# Nanobody mutations at the surface of an archaeal response regulator

The surface covered by this nanobody (VHH) lies on a response regulator from Archaea and consists mainly of two helices and their neighbouring loops. It mixes hydrophobic side chains with charged ones.

Target sequence: MKKIVMVVDDDGEVRKTLVDVLSSFFEVIEASSGEAAVKLFCKHTPHVILMDIAMPGMSGIEATRKIKEKHPRAKVIGLSAYHDTRGQEMLKAGAREVLPKPASLAVLLERIRWHLEHNNNNKRD

Starting nanobody: EVQLQASGGGLVQAGGSLRLSCAASGSFGFILSMAWYRQSPGKERELVAKSGLEKNDYADSVKGRFTISNDAAKNTVDLQMNSLKPEDTAVYYCNAQMLARVGGRSLRADVWGQGTQVTVSS

Predicted complex (target, then binder):
């Protein structure tokens, strides 16, 4: 059974491209807003979420906070735009990692696989 | 707005090594692929190495001698060139296919860096 990855970005070309590429490896669901991501998480419980930080309306930070409040084990990878300084805020909201843009798809795939394989980070440091 | 900067070229004796680096900067969403090409005088530009999702692709003439790698922390793609031959003499170009931000939208873009000269003397 394929793992489920959710892609959250308000940009339709980004979402289409990520769906096209990642569908060879995972079951992919998409959300075009933070609000939609929160709703779809409750319905589908994806194993990893790619969450763009800068979105109109509910930001990726707010969406991550809401998801993590209800689902503390949710695995969120934040995507930080060039010059966006909100990466630390995204980590505080509960993201496991924040990748800077521009990220290569090869690197993104490697990080998704790593988080799928590491269900518990018990490290104290 | 989106730029690729290639570096690391130079003059080296046959049998030597060089490491090329290509750094991506600017406003964009994702790098879809990165590759190195080269062009010798009087010849067409040819693919040298391409970073893939499952495995990397190499031109037959460089297999076993060149290694392409990514560095996510620096947003770079590097080409380690070992056992260099005079026939490897060329201008090397990095290339990226990416989603670039233009007017609030992402569009697919094929971006090229400036060439860097590699010269291998016998």
């Amino acid at each position: 059974m394929k793992k489920i990855v959710m892609v959250v970005d308000d940009d339709g070309e980004v979402r289409k491209t990520l769906v096209d590429v990642l569908s060879s490896f995972f079951e992919v669901i998409e959300a075009s807003s933070g609000e939609a991501a929160v709703k779809l998480f409750c319905k589908h419980t994806p194993h990893v979420i790619l969450m763009d930080i800068a979105m109109p309306g509910m930001s990726g930070i707010e969406a991550t906070r809401k998801i993590k409040e209800k689902h503390p084990r949710a695995k969120v990878i934040g995507l930080s735009a060039y010059h966006d300084t909100r990466g630390q805020e995204m980590l505080k909201a509960g993201a496991r990692e924040v990748l800077p843009k521009p990220a290569s798809l090869a690197v993104l795939l490697e990080r998704i696989r790593w988080h799928l394989e590491h269900n518990n980070n018990n490290k104290r440091d | 707005e989106v730029q690729l900067q290639a570096s690391g070229g130079g003059l080296v004796q046959a049998g030597g090594s060089l490491r090329l680096s290509c750094a991506a900067s600017g406003s964009f969403g994702f790098i879809l692929s990165m590759a190195w090409y080269r062009q010798s005088p009087g010849k067409e530009r040819e693919l040298v190495a391409k970073s893939g999702l499952e495995k990397n692709d190499y031109a037959d003439s460089v297999k076993g001698r060149f290694t392409i790698s990514n560095d996510a922390a620096k947003n770079t793609v590097d080409l380690q060139m070992n056992s260099l031959k005079p026939e490897d003499t060329a201008v090397y170009y990095c290339n990226a296919q990416m989603l670039a931000r233009v007017g609030g939208r992402s569009l697919r873009a094929d971006v090229w860096g400036q060439g860097t000269q590699v010269t291998v003397s016998s």

All structures, and every gain, loss or absence of change, are computed rather than measured. Numbering runs sequentially along each chain and follows no antibody scheme. Mutations are always in the nanobody, and each candidate is built on and compared with the current lead. Initially this is the starting design, whose placement on the target is uncertain.

## Candidate 1: G26I, E54Y, S106Y

Combining G26I in CDR1, E54Y in CDR2 and S106Y in CDR3 is expected to reduce affinity. Three larger side chains leave the binding mode unresolved, so no contact explains the decline.

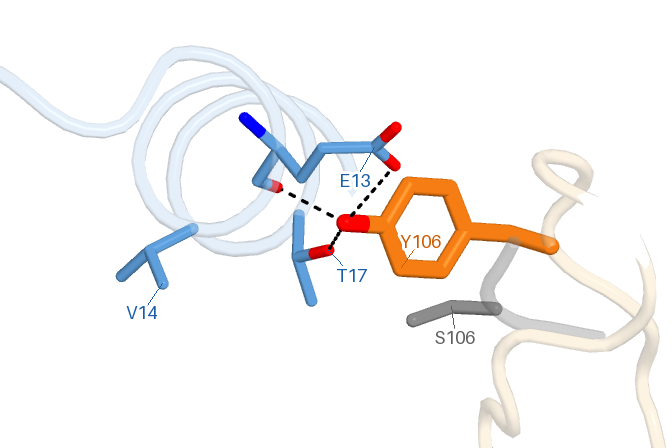
S106Y near target E13, V14 and T17, with the old binder laid onto the new pose; in close-ups the old side chain is gray, the new one orange and target residues blue. Only one of the repeated predictions is pictured each time, with dashes for its possible hydrogen bonds; a bond that most other predictions lack is treated as absent in the text.

## Candidate 2: I31D

I31D is disfavored by the calculation. Exchanging a hydrophobic CDR1 side chain for a carboxylate may carry a desolvation cost, but neither design is placed reliably enough to tell.

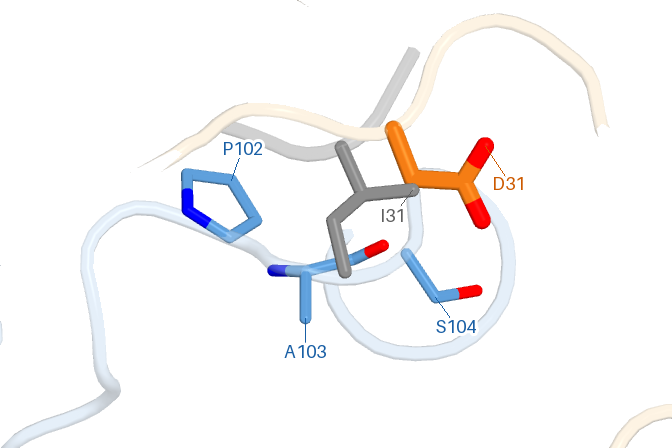
I31D with target P102, A103 and S104.

## Candidate 3: G29K

With G29K in CDR1, predicted affinity is essentially unchanged. A defined pose does emerge, in which the lysine forms a salt bridge with target D11 and rests against V14. It also approaches target K101, whose like charge may cancel the benefit. The mutation is not retained.

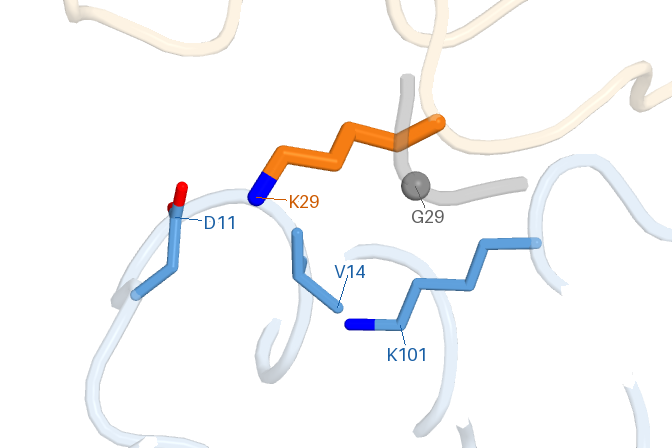
G29K with target D11, V14 and K101.

## Candidate 4: F30M, L53W, E54L

The modelled interaction gets weaker with F30M in CDR1 plus L53W and E54L in CDR2. An aromatic ring becomes a flexible chain, while CDR2 gains bulk and loses a charge. Placement remains uncertain, and the three effects cannot be separated.

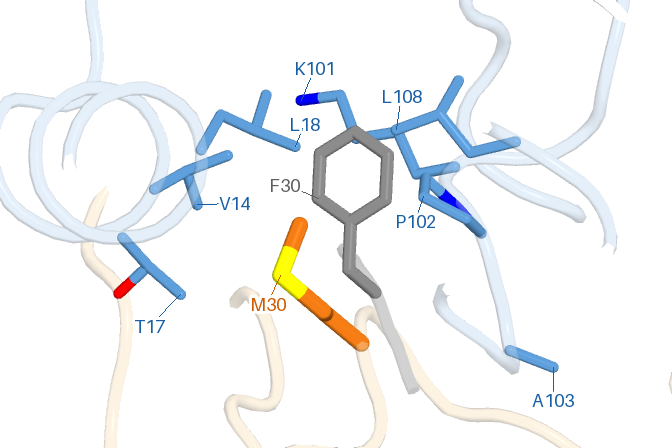
F30M with target V14, T17, L18, K101, P102, A103 and L108.

## Candidate 5: I31L

I31L scores about level with the current lead. Moving the side-chain branch preserves size and hydrophobicity without settling the pose, and isoleucine stays.

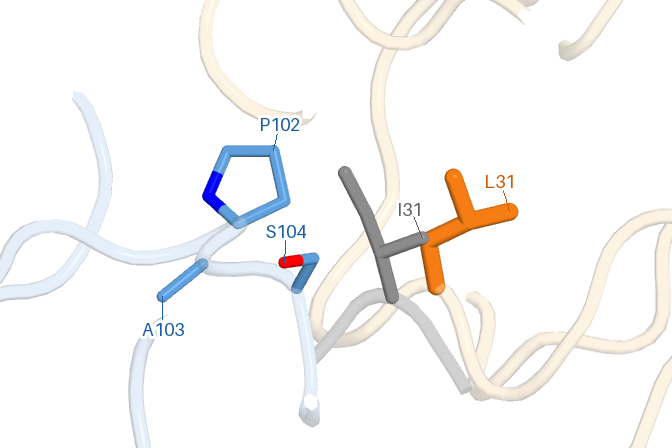
I31L with target P102, A103 and S104.

## Candidate 6: G29L, E54G, R105K

Together, G29L, E54G and the CDR3 mutation R105K leave predicted affinity about where it was. The nanobody now adopts a defined pose, with a backbone hydrogen bond between its L29 and target A103. Its G54 only grazes target A106, and its K105 finds no consistent partner. The starting design remains the lead.

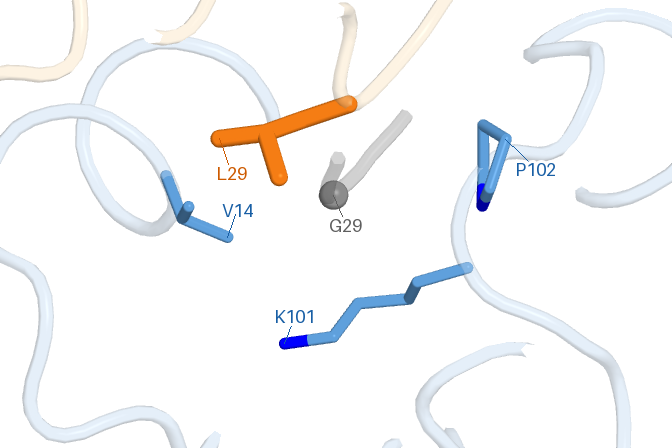
G29L with target V14, K101 and P102.

## Candidate 7: F28V, E54V, L99Q

The candidate carrying F28V, E54V and L99Q scores below the current lead. CDR1 loses a ring, CDR2 a charge and CDR3 a hydrophobic side chain, but without a reliable pose the cause is unclear.

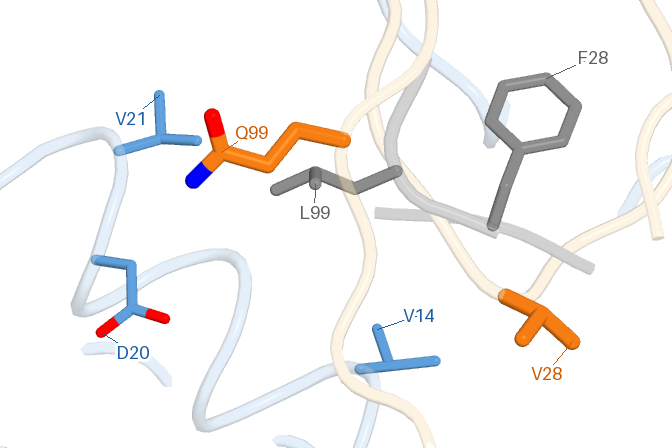
L99Q and F28V with target V14, D20 and V21, the old binder laid onto the new pose.

## Candidate 8: I31L, L53W

Pairing I31L with L53W is expected to reduce affinity. Because I31L alone was neutral on the same lead, the bulky tryptophan in CDR2 is the likelier cause. The unsettled pose offers no structural confirmation.

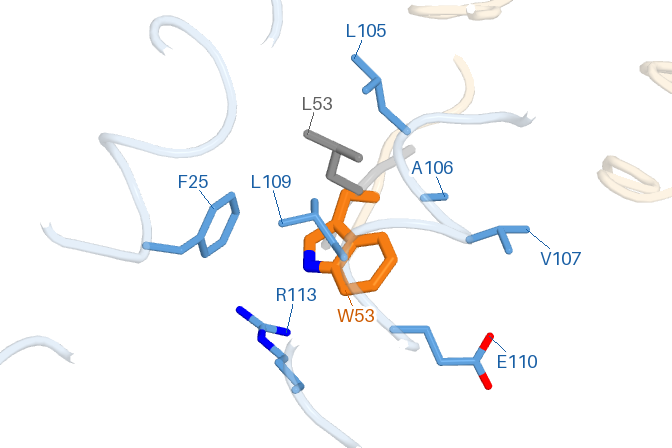
L53W with target F25, L105, A106, V107, L109, E110 and R113.

## Candidate 9: F28E

F28E is expected to enhance affinity greatly, and this design becomes the current lead. The nanobody takes up a defined position, with the CDR1 glutamate against target A81. That contact hardly explains so large a gain; the mutation may instead help the whole loop settle beside the target's K101–S104 segment.

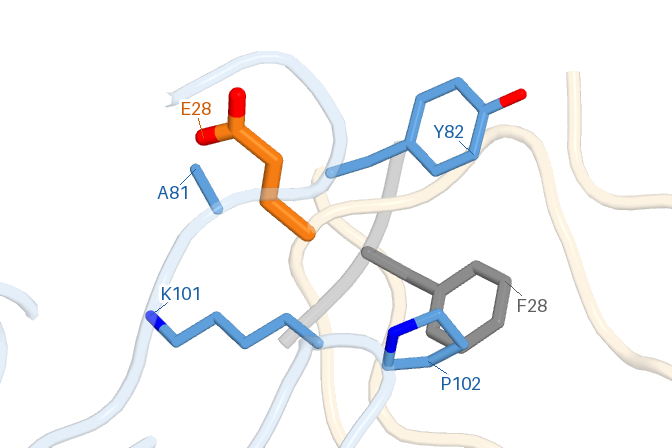
F28E with target A81, Y82, K101 and P102.

## Candidate 10: L32V

The calculation disfavors L32V. Leucine at this CDR1 position lies against target L105, which the shorter valine scarcely reaches. Nanobody F30, L99 and S106 also lose their respective contacts with target K101, V14 and D11, suggesting that leucine's reach helps seat both CDR1 and CDR3.

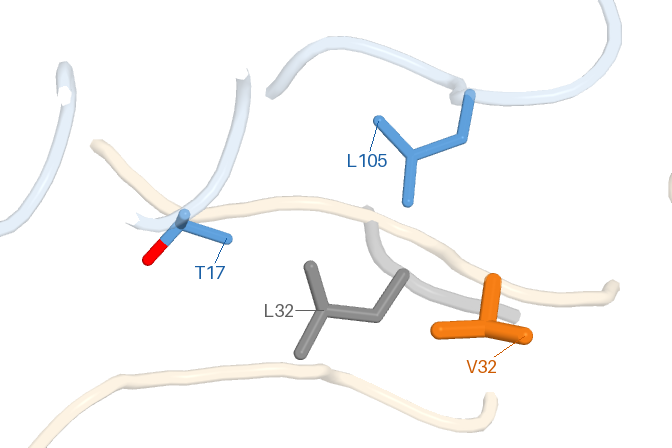
L32V with target T17 and L105.

## Candidate 11: I31L, G52D

With I31L and G52D, the modelled interaction gets much weaker. Like isoleucine, L31 lies along target P102–S104 and forms backbone hydrogen bonds with A103 and L105. In CDR2, however, G52 skims target A106 whereas D52 has no steady partner. Nanobody L53 also leaves target A106, and F30 leaves target L108. The added bulk and charge of aspartate are the likelier problem, although G52D is not tested alone.

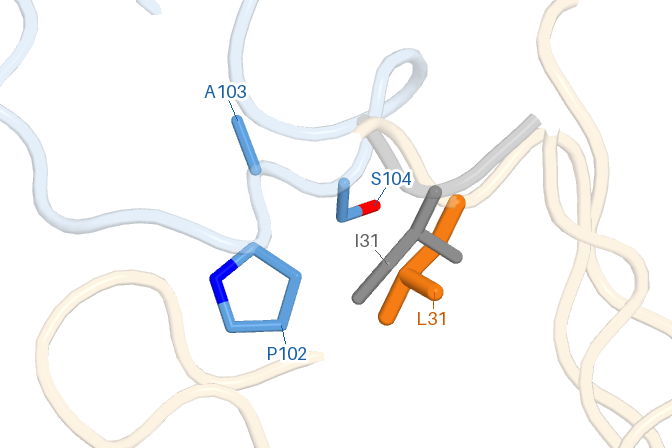
I31L with target P102, A103 and S104.

## Candidate 12: G29L

G29L on its own scores far below the current lead. The backbone hydrogen bond to target A103 survives, but nanobody F30 loses target L79 and L108, and M98 loses target P102. In this E28-containing loop, replacing the flexible glycine may shift the neighbouring ring out of its hydrophobic site.

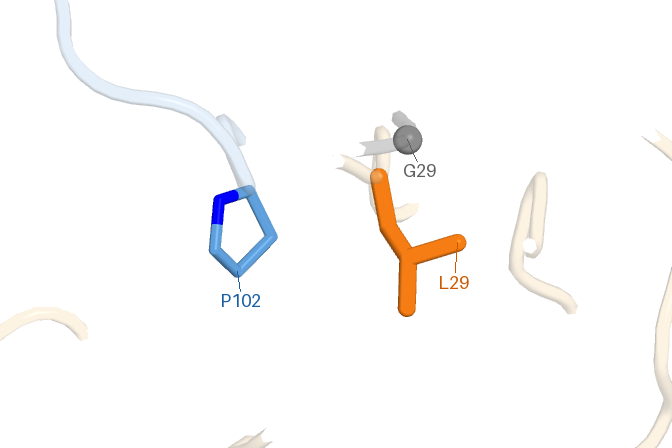
G29L with target P102.

## Candidate 13: S27N, F30Y

The CDR1 pair S27N and F30Y is favored by the calculation and joins F28E in the current lead. Serine only brushes target Y82, K101 and P102, whereas N27 hydrogen-bonds to the backbone of target Y82 and H83 and rests against H83. Y30 keeps the phenylalanine's contacts with target V14, L18, L79, K101 and A103, losing L108. At target P102, nanobody V2 takes over from M98. The new hydrogen bonds plausibly contribute, but neither mutation is isolated.

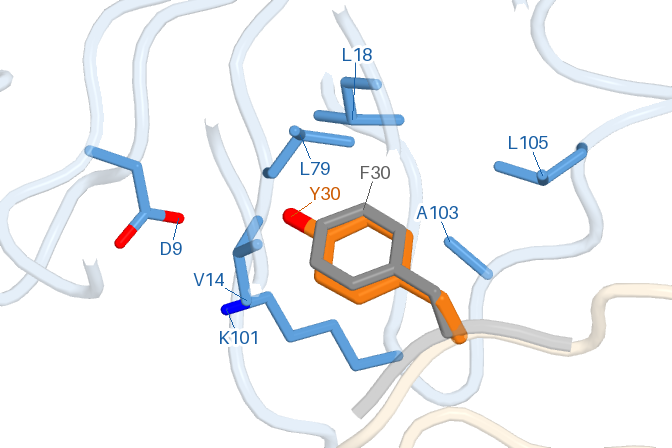
F30Y with target D9, V14, L18, L79, K101, A103 and L105.

## Candidate 14: G29L, I31V

Adding G29L and I31V is expected to reduce affinity sharply. L29 touches target P102 but lacks glycine's backbone hydrogen bond to A103. V31 loses isoleucine's backbone bonds to target A103 and L105, along with its contacts at P102 and S104. Nanobody N27 also releases target Y82, and V2 leaves P102. CDR1 appears to have slipped out of its backbone pairing.

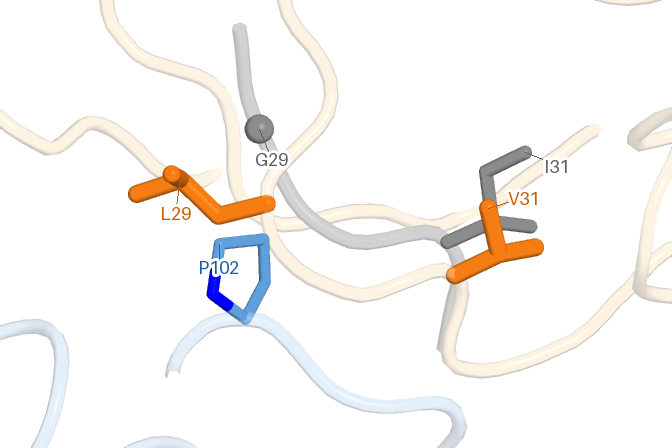
I31V and G29L with target P102, the old binder laid onto the new pose.

## Candidate 15: E28F, G29L, I31V

The modelled interaction gets stronger with E28F, G29L and I31V, and all three pass into the current lead. Position 28 trades a salt bridge with target K101 for a ring against P102. L29 keeps the backbone bond to target A103, and V31 keeps those to A103 and L105, though without isoleucine's contacts at P102 and S104. Nanobody L32 and R108 gain target T17, and L53 gains V21, while the N27–Y82 bonds and V2–P102 contact disappear.

Only position 28 separates this candidate from the previous one, so phenylalanine accounts for the difference between them. Since removing it helped the starting design, its value evidently depends on the surrounding loop.

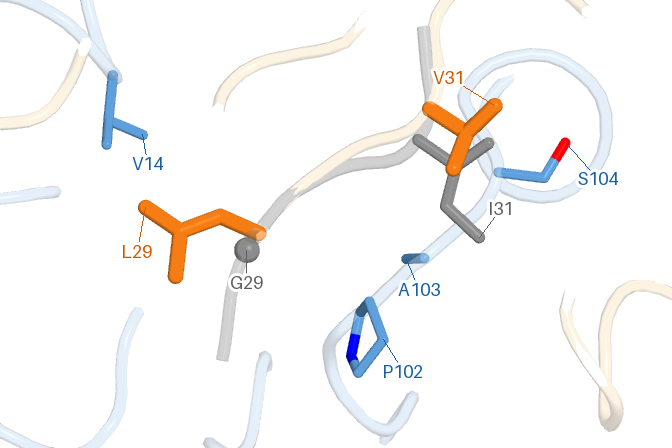
I31V and G29L with target V14, P102, A103 and S104.

## Candidate 16: F28Y, L29D, L99T

The combination of F28Y, L29D and L99T is strongly disfavored by the calculation. Y28 still meets target P102, and D29 retains the A103 backbone bond while touching target K101. In CDR3, leucine's contacts with target E13 and V14 give way to a threonine contact with T17. Nanobody R101 loses its salt bridge to target D11, S106 leaves E13 and R108 leaves T17. Modest gains at nanobody Y30 and V31 do not compensate. Disturbance of CDR3 is a plausible cause, but no single mutation can be blamed.

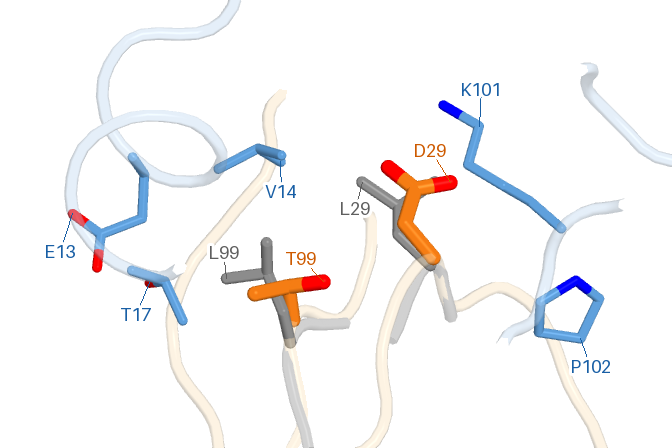
L29D and L99T with target E13, V14, T17, K101 and P102.

## Candidate 17: L99I, S106E

The CDR3 mutations L99I and S106E give a design that scores below the current lead. Isoleucine contacts target V14 and T17 instead of E13 and V14. Serine hydrogen-bonds to target D11 and touches E13, whereas glutamate lies against V14 and places its negative charge beside D11. Nanobody R101 loses its salt bridge to that aspartate. Repulsion probably contributes, although the altered shape at position 99 may also matter.

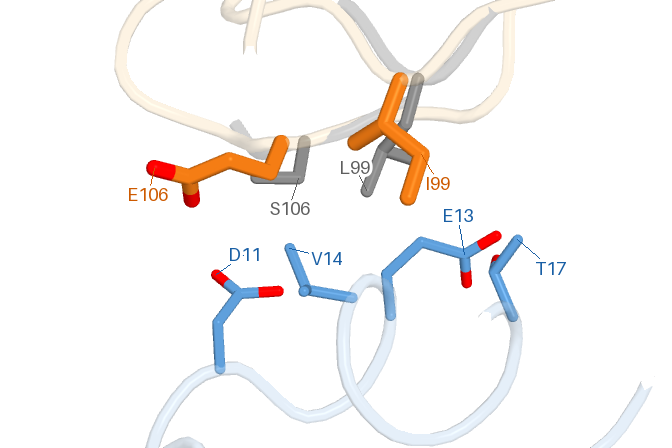
S106E and L99I with target D11, E13, V14 and T17.

## Candidate 18: L32S, R108S

Introducing L32S and R108S makes the modelled interaction far weaker. L32 spans target T17 and L105, but serine only grazes L105. In CDR3, R108 lies along target T17 and forms a salt bridge with D20; serine does neither. Nanobody Y30 gains target V14, which apparently cannot offset shortening both side chains.

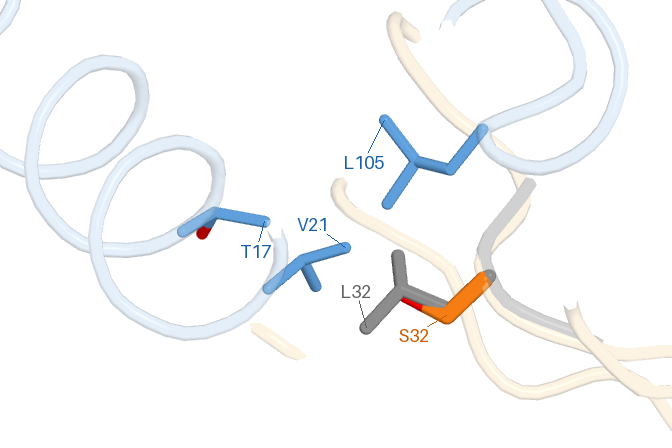
L32S with target T17, V21 and L105.

## The final design

Candidate 15 is the best design overall, scoring far above the start with a confidently predicted interface. It carries S27N, G29L, F30Y and I31V, with position 28 restored to phenylalanine.

Final nanobody: EVQLQASGGGLVQAGGSLRLSCAASGNFLYVLSMAWYRQSPGKERELVAKSGLEKNDYADSVKGRFTISNDAAKNTVDLQMNSLKPEDTAVYYCNAQMLARVGGRSLRADVWGQGTQVTVSS

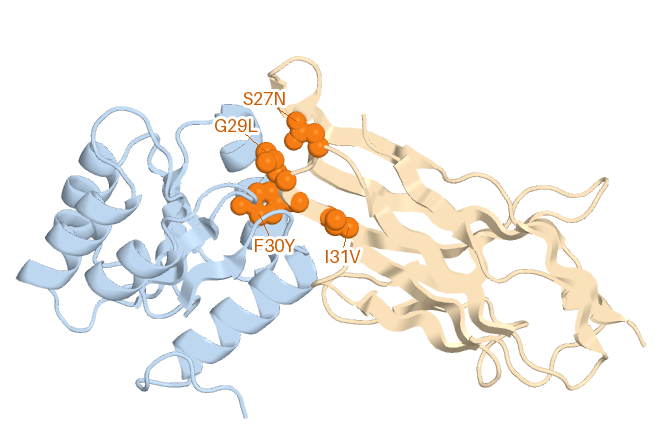
The final complex, with the target pale blue, the nanobody pale orange and side chains that differ from the start as orange spheres.

## What the predictions favor

The predictions favor a CDR1 whose positions 29 and 31 pair through their backbone with target A103 and L105. An aromatic residue at 30 meets target L18, K101, A103 and L105, and leucine at 32 reaches T17 and L105. Positions 28–31 are best chosen together: E28 works with G29 and I31, whereas L29 and V31 are favored alongside F28, which rests on target P102.

In CDR2, L53 covers the hydrophobic patch of target V21, F25 and L105, while E54 touches F25 and forms a salt bridge with R113. In CDR3, L99 lies against target E13 and V14, and the target's acidic residues take positive charges or hydrogen-bond donors: nanobody R101 and S106 at D11, and R108 at D20.

The calculations argue against shortening nanobody L32, introducing aspartate at 31, or combining L29 with E28. Evidence from combined mutations also cautions against aspartate at 52, tryptophan at 53, replacing L99, an acidic residue at 106 and removing R108.